# Designing a minibinder for EutN

The target is the bacterial ethanolamine utilization protein EutN.

Target sequence: MILAKVLGPVVATAKHPSFIGRTIYVVQPVDSQKKPTGKSFLALDNVQARKEDLVLVLREGNGCRQILKDDLAPVNALITGIVDQVD

Starting binder: SNVANRFSMNLIAIAAFWQHGEMESMLGTLENIKRILERNAEAKEQLEVAEEIKRFIERAKKGEIEFKKDALELIKTIARVGRKYYGIEFSL

In silico complex, binder last:
């Protein structure tokens, strides 16, 4: 799992089954000091997160990030928890 | 089709990154759309839009674009191609 900051929701609409009835956020991976550690990506919300929340994100498999960029598999990142403090 | 799904997901991602000011992530996702168009083109228009994306990425890396305005115009062009060739209904 990785730590990330919720930047805001995806608001564009398209007819894609993976997005129907689900909230998807743009998230920015960060370290424990909230410093960016990589490029932002899309994650499915499972915990009713909000903009500016610190969250824990589960990403599937090795090479998942590169596969998502090259083949655009369905969104394979899930917000699994909201972090109240980072210490 | 699998191509249409991939195009749709990239287009949604591009719009999201544009809206949240995430230029680096948007540029990476634009490479994906360019690749889809190049490998699955049925018409010259698809290849012309792929070239337009390439030029946009090059200009963006040189700091030669106005991100909010210029990226929006490109998103509209990509959405038009998505509708015409892949039947994707997309709105911001």
């Amino acid at each position: 799992m990785i730590l990330a900051k919720v930047l805001g929701p995806v608001v564009a609409t398209a007819k894609h089954p993976s997005f129907i009835g689900r909230t998807i956020y743009v998230v920015q991976p960060v370290d424990s000091q909230k410093k960016p550690t990589g490029k932002s990506f899309l994650a499915l919300d499972n915990v009713q997160a909000r903009k500016e929340d610190l969250v824990l994100v589960l990403r599937e498999g090795n090479g998942c990030r590169q596969i998502l960029k090259d083949d655009l598999a369905p969104v394979n990142a899930l917000i699994t928890g909201i972090v109240d403090q980072v210490d | 089709s699998n191509v249409a799904n991939r195009f749709s997901m990239n287009l949604i991602a591009i719009a999201a990154f544009w809206q949240h000011g995430e230029m680096e992530s948007m540029l990476g996702t634009l490479e994906n759309i360019k690749r889809i168009l190049e490998r699955n083109a049925e018409a010259k228009e698809q290849l012309e839009v792929a070239e337009e994306i390439k030029r946009f990425i090059e200009r963006a890396k040189k700091g030669e674009i106005e991100f909010k305005k210029d990226a929006l115009e490109l998103i509209k062009t990509i959405a038009r191609v998505g509708r015409k060739y892949y039947g994707i209904e997309f709105s911001l």

Every structure and outcome here is computed, not measured.

## The binder's tail and first helix

Binder Ser91 hydrogen-bonds to target Thr13, both between backbones and through a side chain. Can Ser91Asn be made without losing binding? Yes, predicted binding holds steady, and the parent sequence, the best design so far, stays unchanged. Asn91 keeps only the backbone bond, suggesting that the other is dispensable.

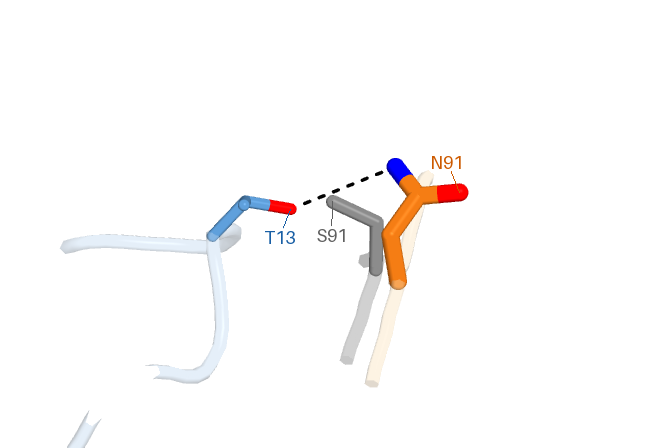
Ser91Asn beside target Thr13, with the old side chain gray, the new one orange and the target blue. In every panel, a dashed line is a polar contact in that particular model; a bond that most other predictions lack is treated as absent in the text.

Binder Ser8 grazes target Ala14 and His16, binder Glu89 grazes target Thr13 to Lys15, and binder Ser91 bonds to target Thr13. Do Ser8Tyr, Glu89Pro and Ser91Asn give EutN a stronger partner? Yes, a stronger one is predicted, and all three are carried forward. Binder Tyr8 and Ile12 now pack against target His16, and binder Asn5 hydrogen-bonds to it. The tail loses contacts, so enclosing that histidine may explain the gain, though no mutation earns sole credit.

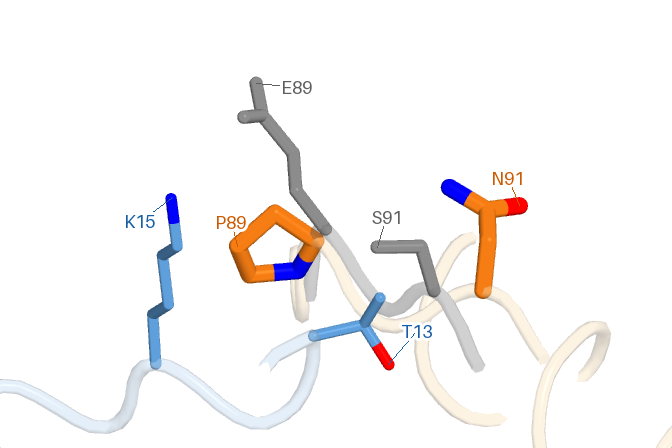
Ser91Asn and Glu89Pro with target Thr13 and Lys15.

Binder Asn5 hydrogen-bonds to target His16, while binder Arg55 has no lasting contact. Do Asn5Gln and Arg55Lys strengthen the hold? No, predicted binding gets much weaker. Gln5 keeps the bond, but binder Ile12 loses its packing against target Ala14 and His16. The longer amide may nudge the helix away.

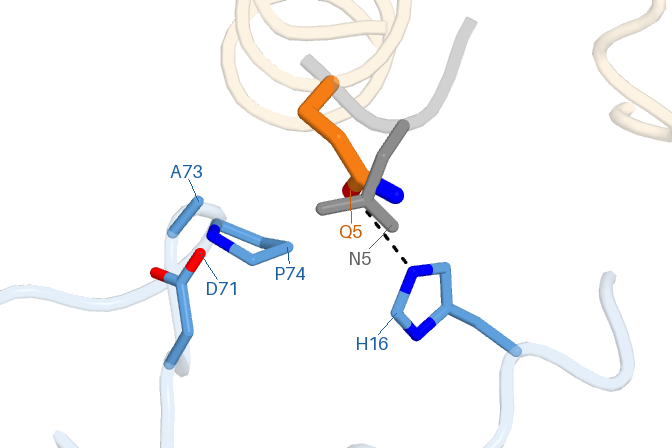
Asn5Gln with target His16, Asp71, Ala73 and Pro74.

Binder Tyr8 rests against target His16, and binder Phe90 against target Ala14. Would Tyr8Gln with Phe90Leu tighten or loosen the grip? Loosen it, according to the prediction. Gln8 still meets the histidine, but Leu90 only brushes target Ala12, and binder Asn5 loses its hydrogen bond. One or both aromatic rings probably supply useful packing surface.

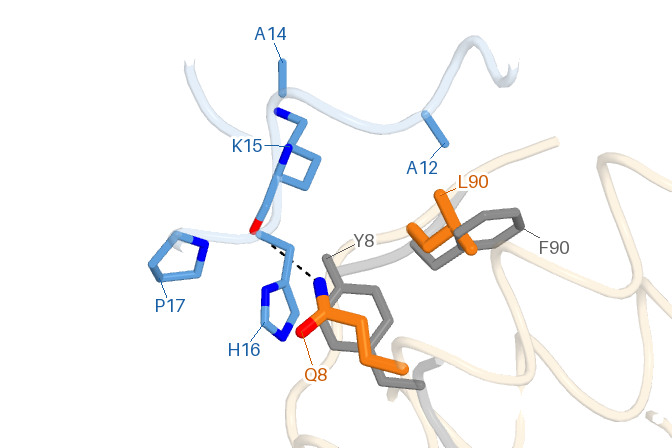
Tyr8Gln and Phe90Leu with target Ala12, Ala14 and His16.

## The central patch and its rim

Binder Ile12 nestles against target Ala14, His16 and Phe19, and binder Gln19 against target Val11. Are Ile12Thr and Gln19Met safe for binding? No, it is expected to drop sharply. Thr12 only skims target Val10, Ala12 and Leu42, Met19 makes no stable contact, and binder Tyr8 and Met9 stop packing against target His16. A smaller, polar residue at position 12 plausibly suits this greasy patch poorly.

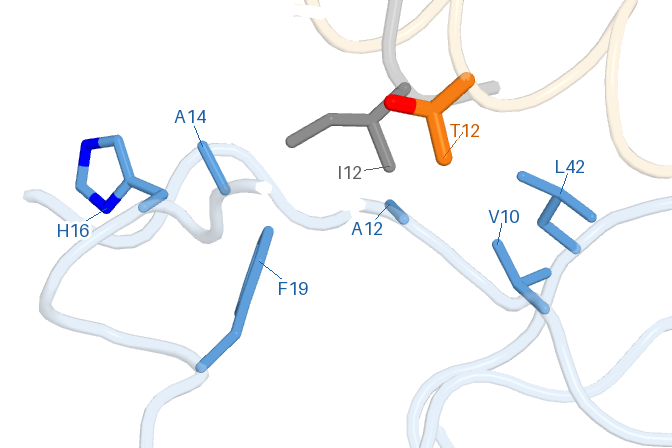
Ile12Thr with target Val10, Ala12, Ala14, His16, Phe19 and Leu42.

Binder His20 touches target Gly8 and Val26 and bonds to the backbone of target Pro9, while binder Glu24 lies against target Lys39. Do His20Tyr and Glu24Ala make a stronger partner? No, the modelled partner is about equivalent, and neither is kept. Tyr20 preserves the bond and adds packing against target Leu7 and Pro9, and Ala24 still meets the lysine. Binder Ser25 trades one bond to target Ser40 for packing, so gains and losses may cancel.

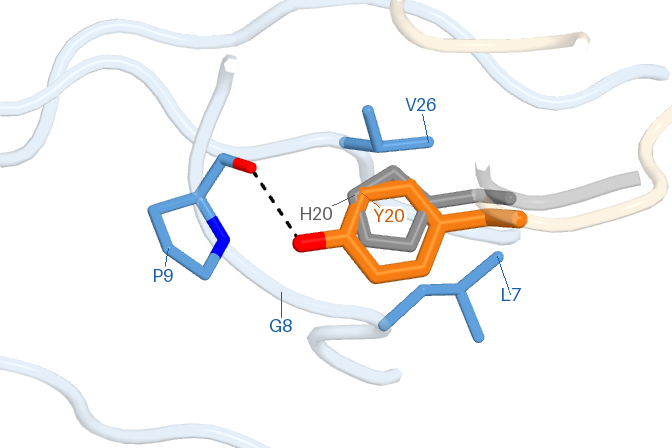
His20Tyr with target Leu7, Gly8, Pro9 and Val26.

Binder Ala16 sits against target Val10, binder Phe17 covers target Val26, Phe41 and Leu42, and binder Asn91 grazes target Thr13. Do Ala16Gly, Phe17Arg and Asn91Asp strengthen binding? No, it is predicted to weaken greatly. Gly16 makes only light contact and Asp91 bonds to target Thr13, while Arg17 exchanges the ring's packing for a bond to the backbone of target Ser40. Placing a charge on that hydrophobic surface is the likeliest cost, though this step does not isolate it.

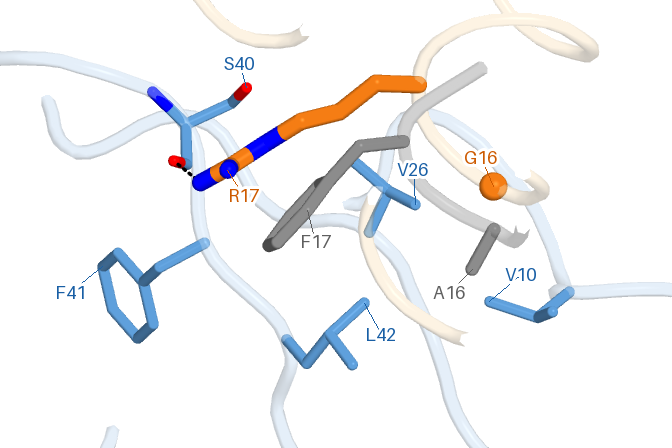
Phe17Arg and Ala16Gly with target Val10, Val26, Ser40, Phe41 and Leu42.

## Around the target's histidine loop

In the parent sequence, Tyr8 and Phe90 lean on target His16 and Ala14, respectively. Would Tyr8Arg with Phe90Ile tighten or loosen the grip? The computed grip is far looser. No reliable bound arrangement emerges, so contacts cannot explain the loss, but it again suggests that at least one ring matters.

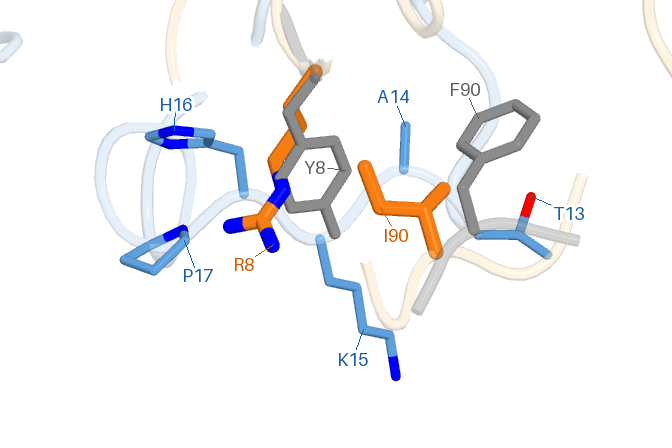
Tyr8Arg and Phe90Ile laid onto the parent's pose, beside target Thr13 through Pro17.

Binder Met9 contacts target His16, Phe19 and Ala73, binder Ala13 brushes target Leu42 and Pro74, and binder Phe90 meets target Ala14. Can Met9Leu, Ala13Asn and Phe90Trp go in without a penalty? No, predicted binding falls steeply. Leu9 shifts to target Leu72 and Pro74, Asn13 packs against target Leu42 as binder Phe17 loses it, and Trp90 finds no lasting contact. The branched or bulkier replacements may fit this surface less closely.

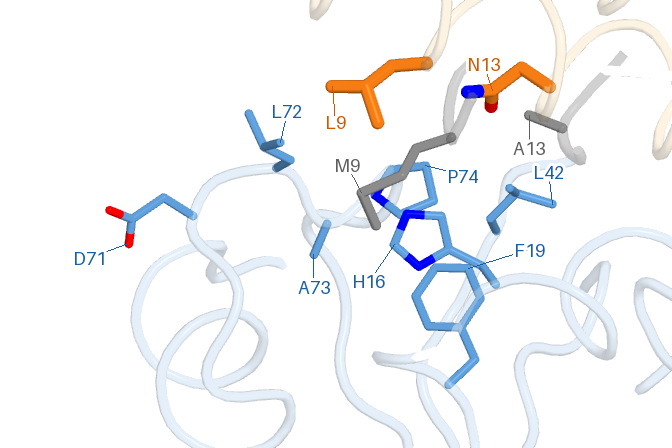
Met9Leu and Ala13Asn with target His16, Phe19, Leu42, Leu72 and Pro74.

Binder Arg6, Ala16 and Phe90 touch target Leu72, Val10 and Ala14, respectively. Do Arg6Leu, Ala16Thr and Phe90Trp offer EutN a stronger partner? No, a far weaker one is predicted. The binder cannot be placed with confidence, so crowding by threonine or tryptophan is only a guess.

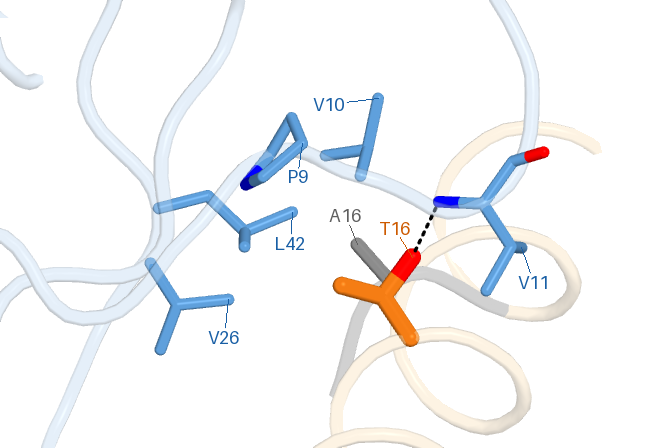
Ala16Thr with target Pro9, Val10, Val11, Val26 and Leu42.

Binder Asn5 bonds to target His16, and binder Ser25 to the backbone and side chain of target Ser40. Do Asn5Asp and Ser25Asp reinforce the hold? No, modelled binding is much weaker, and the binder's position is uncertain. With no contacts to inspect, one possibility is that these sites cannot repay the cost of stripping water from a carboxylate.

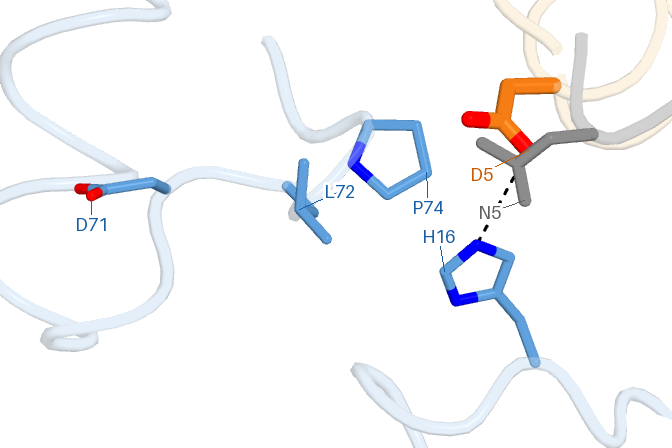
Asn5Asp with target His16, Asp71, Leu72 and Pro74.

## The binder's connecting loop and helix face

Binder Glu22 lies against target Leu7 and Ser40 and bonds to that serine, while binder Glu51 has no stable target contact. Would Glu22Gln with Glu51Lys tighten or loosen the grip? It is predicted to tighten, and both join the parent sequence. Gln22 keeps the same contacts and Lys51 gains none, so contacts do not explain the improvement. Reduced negative charge, locally or overall, may help.

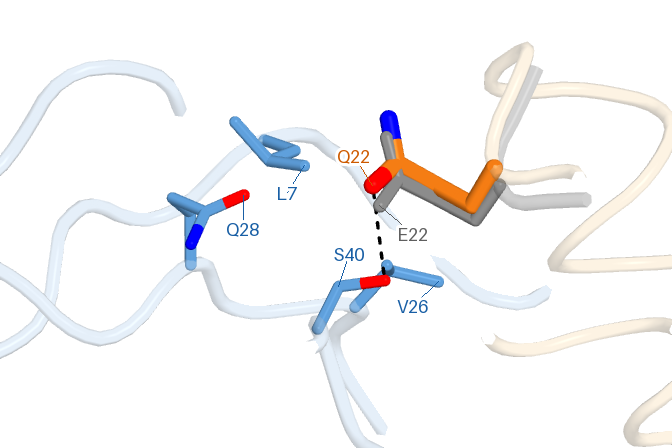
Glu22Gln with target Leu7, Val26, Gln28 and Ser40.

Binder Met9 now spans target His16, Phe19 and Leu72 to Pro74, while binder Ala13 grazes target Leu42 and Pro74. Can Met9Pro and Ala13Glu be made without losing binding? No, a drop is expected. Pro9 retains only target Pro74, and Glu13 meets target Leu42 as binder Phe17 loses it. Proline probably lacks reach and strains the helix, and glutamate is an unlikely match for leucine.

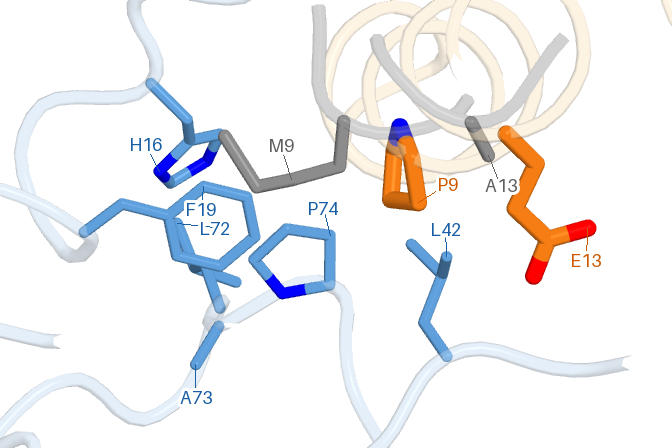
Met9Pro and Ala13Glu with target His16, Phe19, Leu42 and Pro74.

Binder Ala16 still rests against target Val10. Does Ala16Gly alone make a stronger partner? Yes, the prediction is stronger, and the mutation is kept. Gly16 only skims target Val10 and Val26, but binder Ile12 gains packing against target Val10, and binder Gln19 and Asn91 bond to the backbones of target Val11 and Thr13, respectively. Although some packing against target His16 and Leu42 is lost, removing a methyl group may let the helix settle closer. The earlier loss involving this glycine therefore probably comes from its companion mutations.

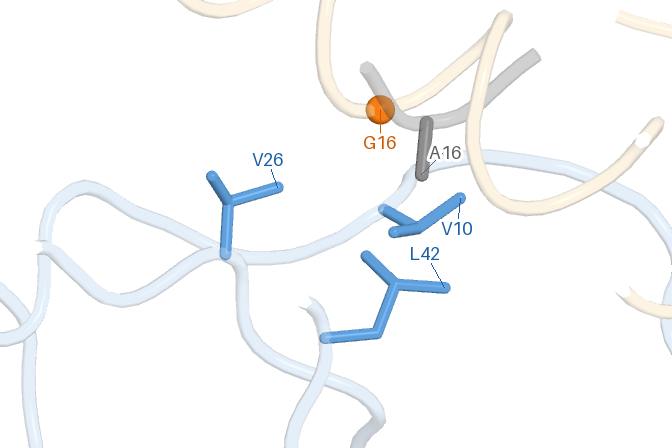
Ala16Gly with target Val10, Val26 and Leu42.

Binder Asn5 now only brushes target His16, while binder Ala13 and Glu24 pack against target Leu42 and Lys39, respectively. Do Asn5Tyr, Ala13Gly and Glu24Gln strengthen the hold? No, predicted binding weakens. Tyr5 contacts target His16 and Pro74 and bonds to the proline's backbone, but Gly13 and Gln24 scarcely reach their partners, and binder Tyr8 loses a bond to the backbone of target Lys15. These losses seem to outweigh the gains.

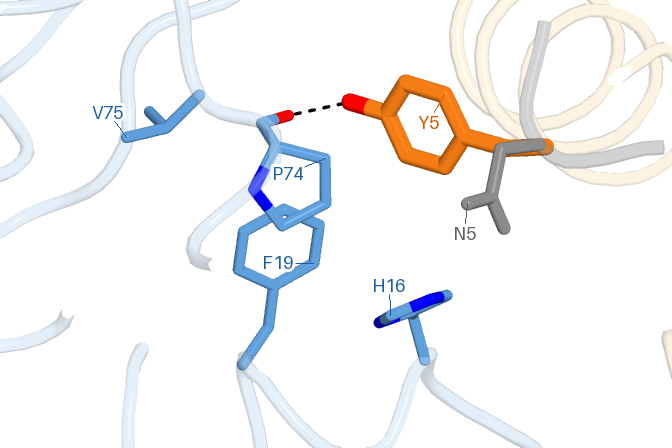
Asn5Tyr with target His16, Phe19, Pro74 and Val75.

Binder Asn5 lightly touches target His16, and binder Glu66 has no lasting contact. Would Asn5Met with Glu66Asp tighten or loosen the grip? The modelled grip loosens. Met5 packs against the histidine and Asp66 gains nothing, so the contacts leave this step unexplained.

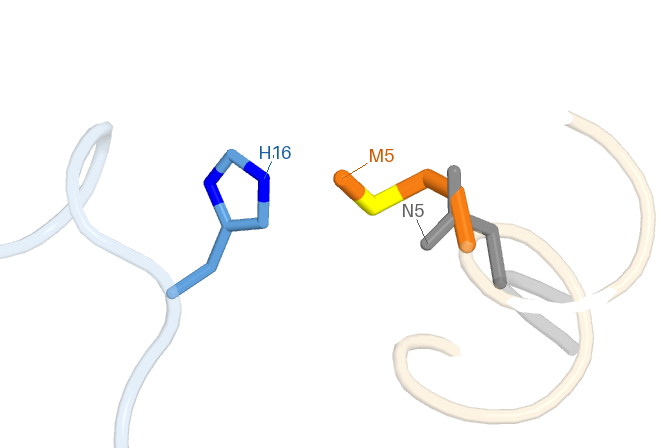
Asn5Met with target His16.

## The interface as a whole

The best design carries Ser8Tyr, Ala16Gly, Glu22Gln, Glu51Lys, Glu89Pro and Ser91Asn. It is predicted to bind far better than the start, with a confidently modelled interface.

Final binder: SNVANRFYMNLIAIAGFWQHGQMESMLGTLENIKRILERNAEAKEQLEVAKEIKRFIERAKKGEIEFKKDALELIKTIARVGRKYYGIPFNL

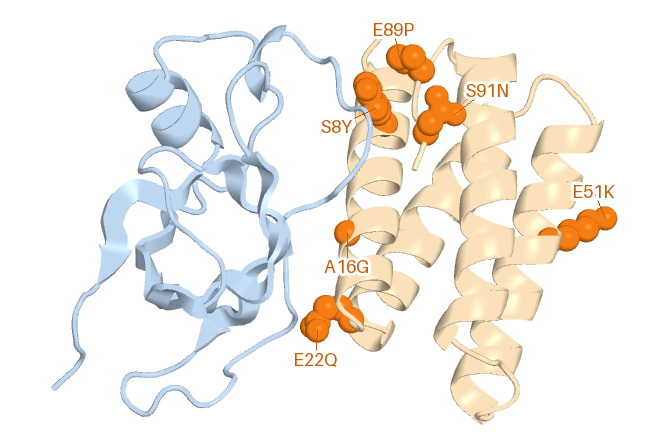
The final complex, with the target pale blue, the binder pale orange and side chains that differ from the start as orange spheres.

The predictions favor a hydrophobic helix face, with binder Met9, Ile12, Ala13 and Phe17 covering target Val10, Phe19, Val26, Phe41, Leu42 and Pro74. Glycine is preferred at binder position 16, the only gain traced to a single mutation.

Around this core, they favor neutral hydrogen-bonding groups. Binder Tyr8, Gln19 and His20 reach the target backbone at Lys15, Val11 and Pro9, while binder Gln22 and Ser25 hold target Ser40. In the tail, binder Phe90 lies against target Ala12, and the neighboring backbone bonds to target Thr13, with serine or asparagine tolerated at binder position 91.

The warnings come from combined mutations and are less certain. The predictions discourage replacing binder Asn5, even to add contacts, giving up the Tyr8 and Phe90 pair, putting proline in the first helix or aspartate at position 25, and bringing polar or charged side chains onto the hydrophobic face.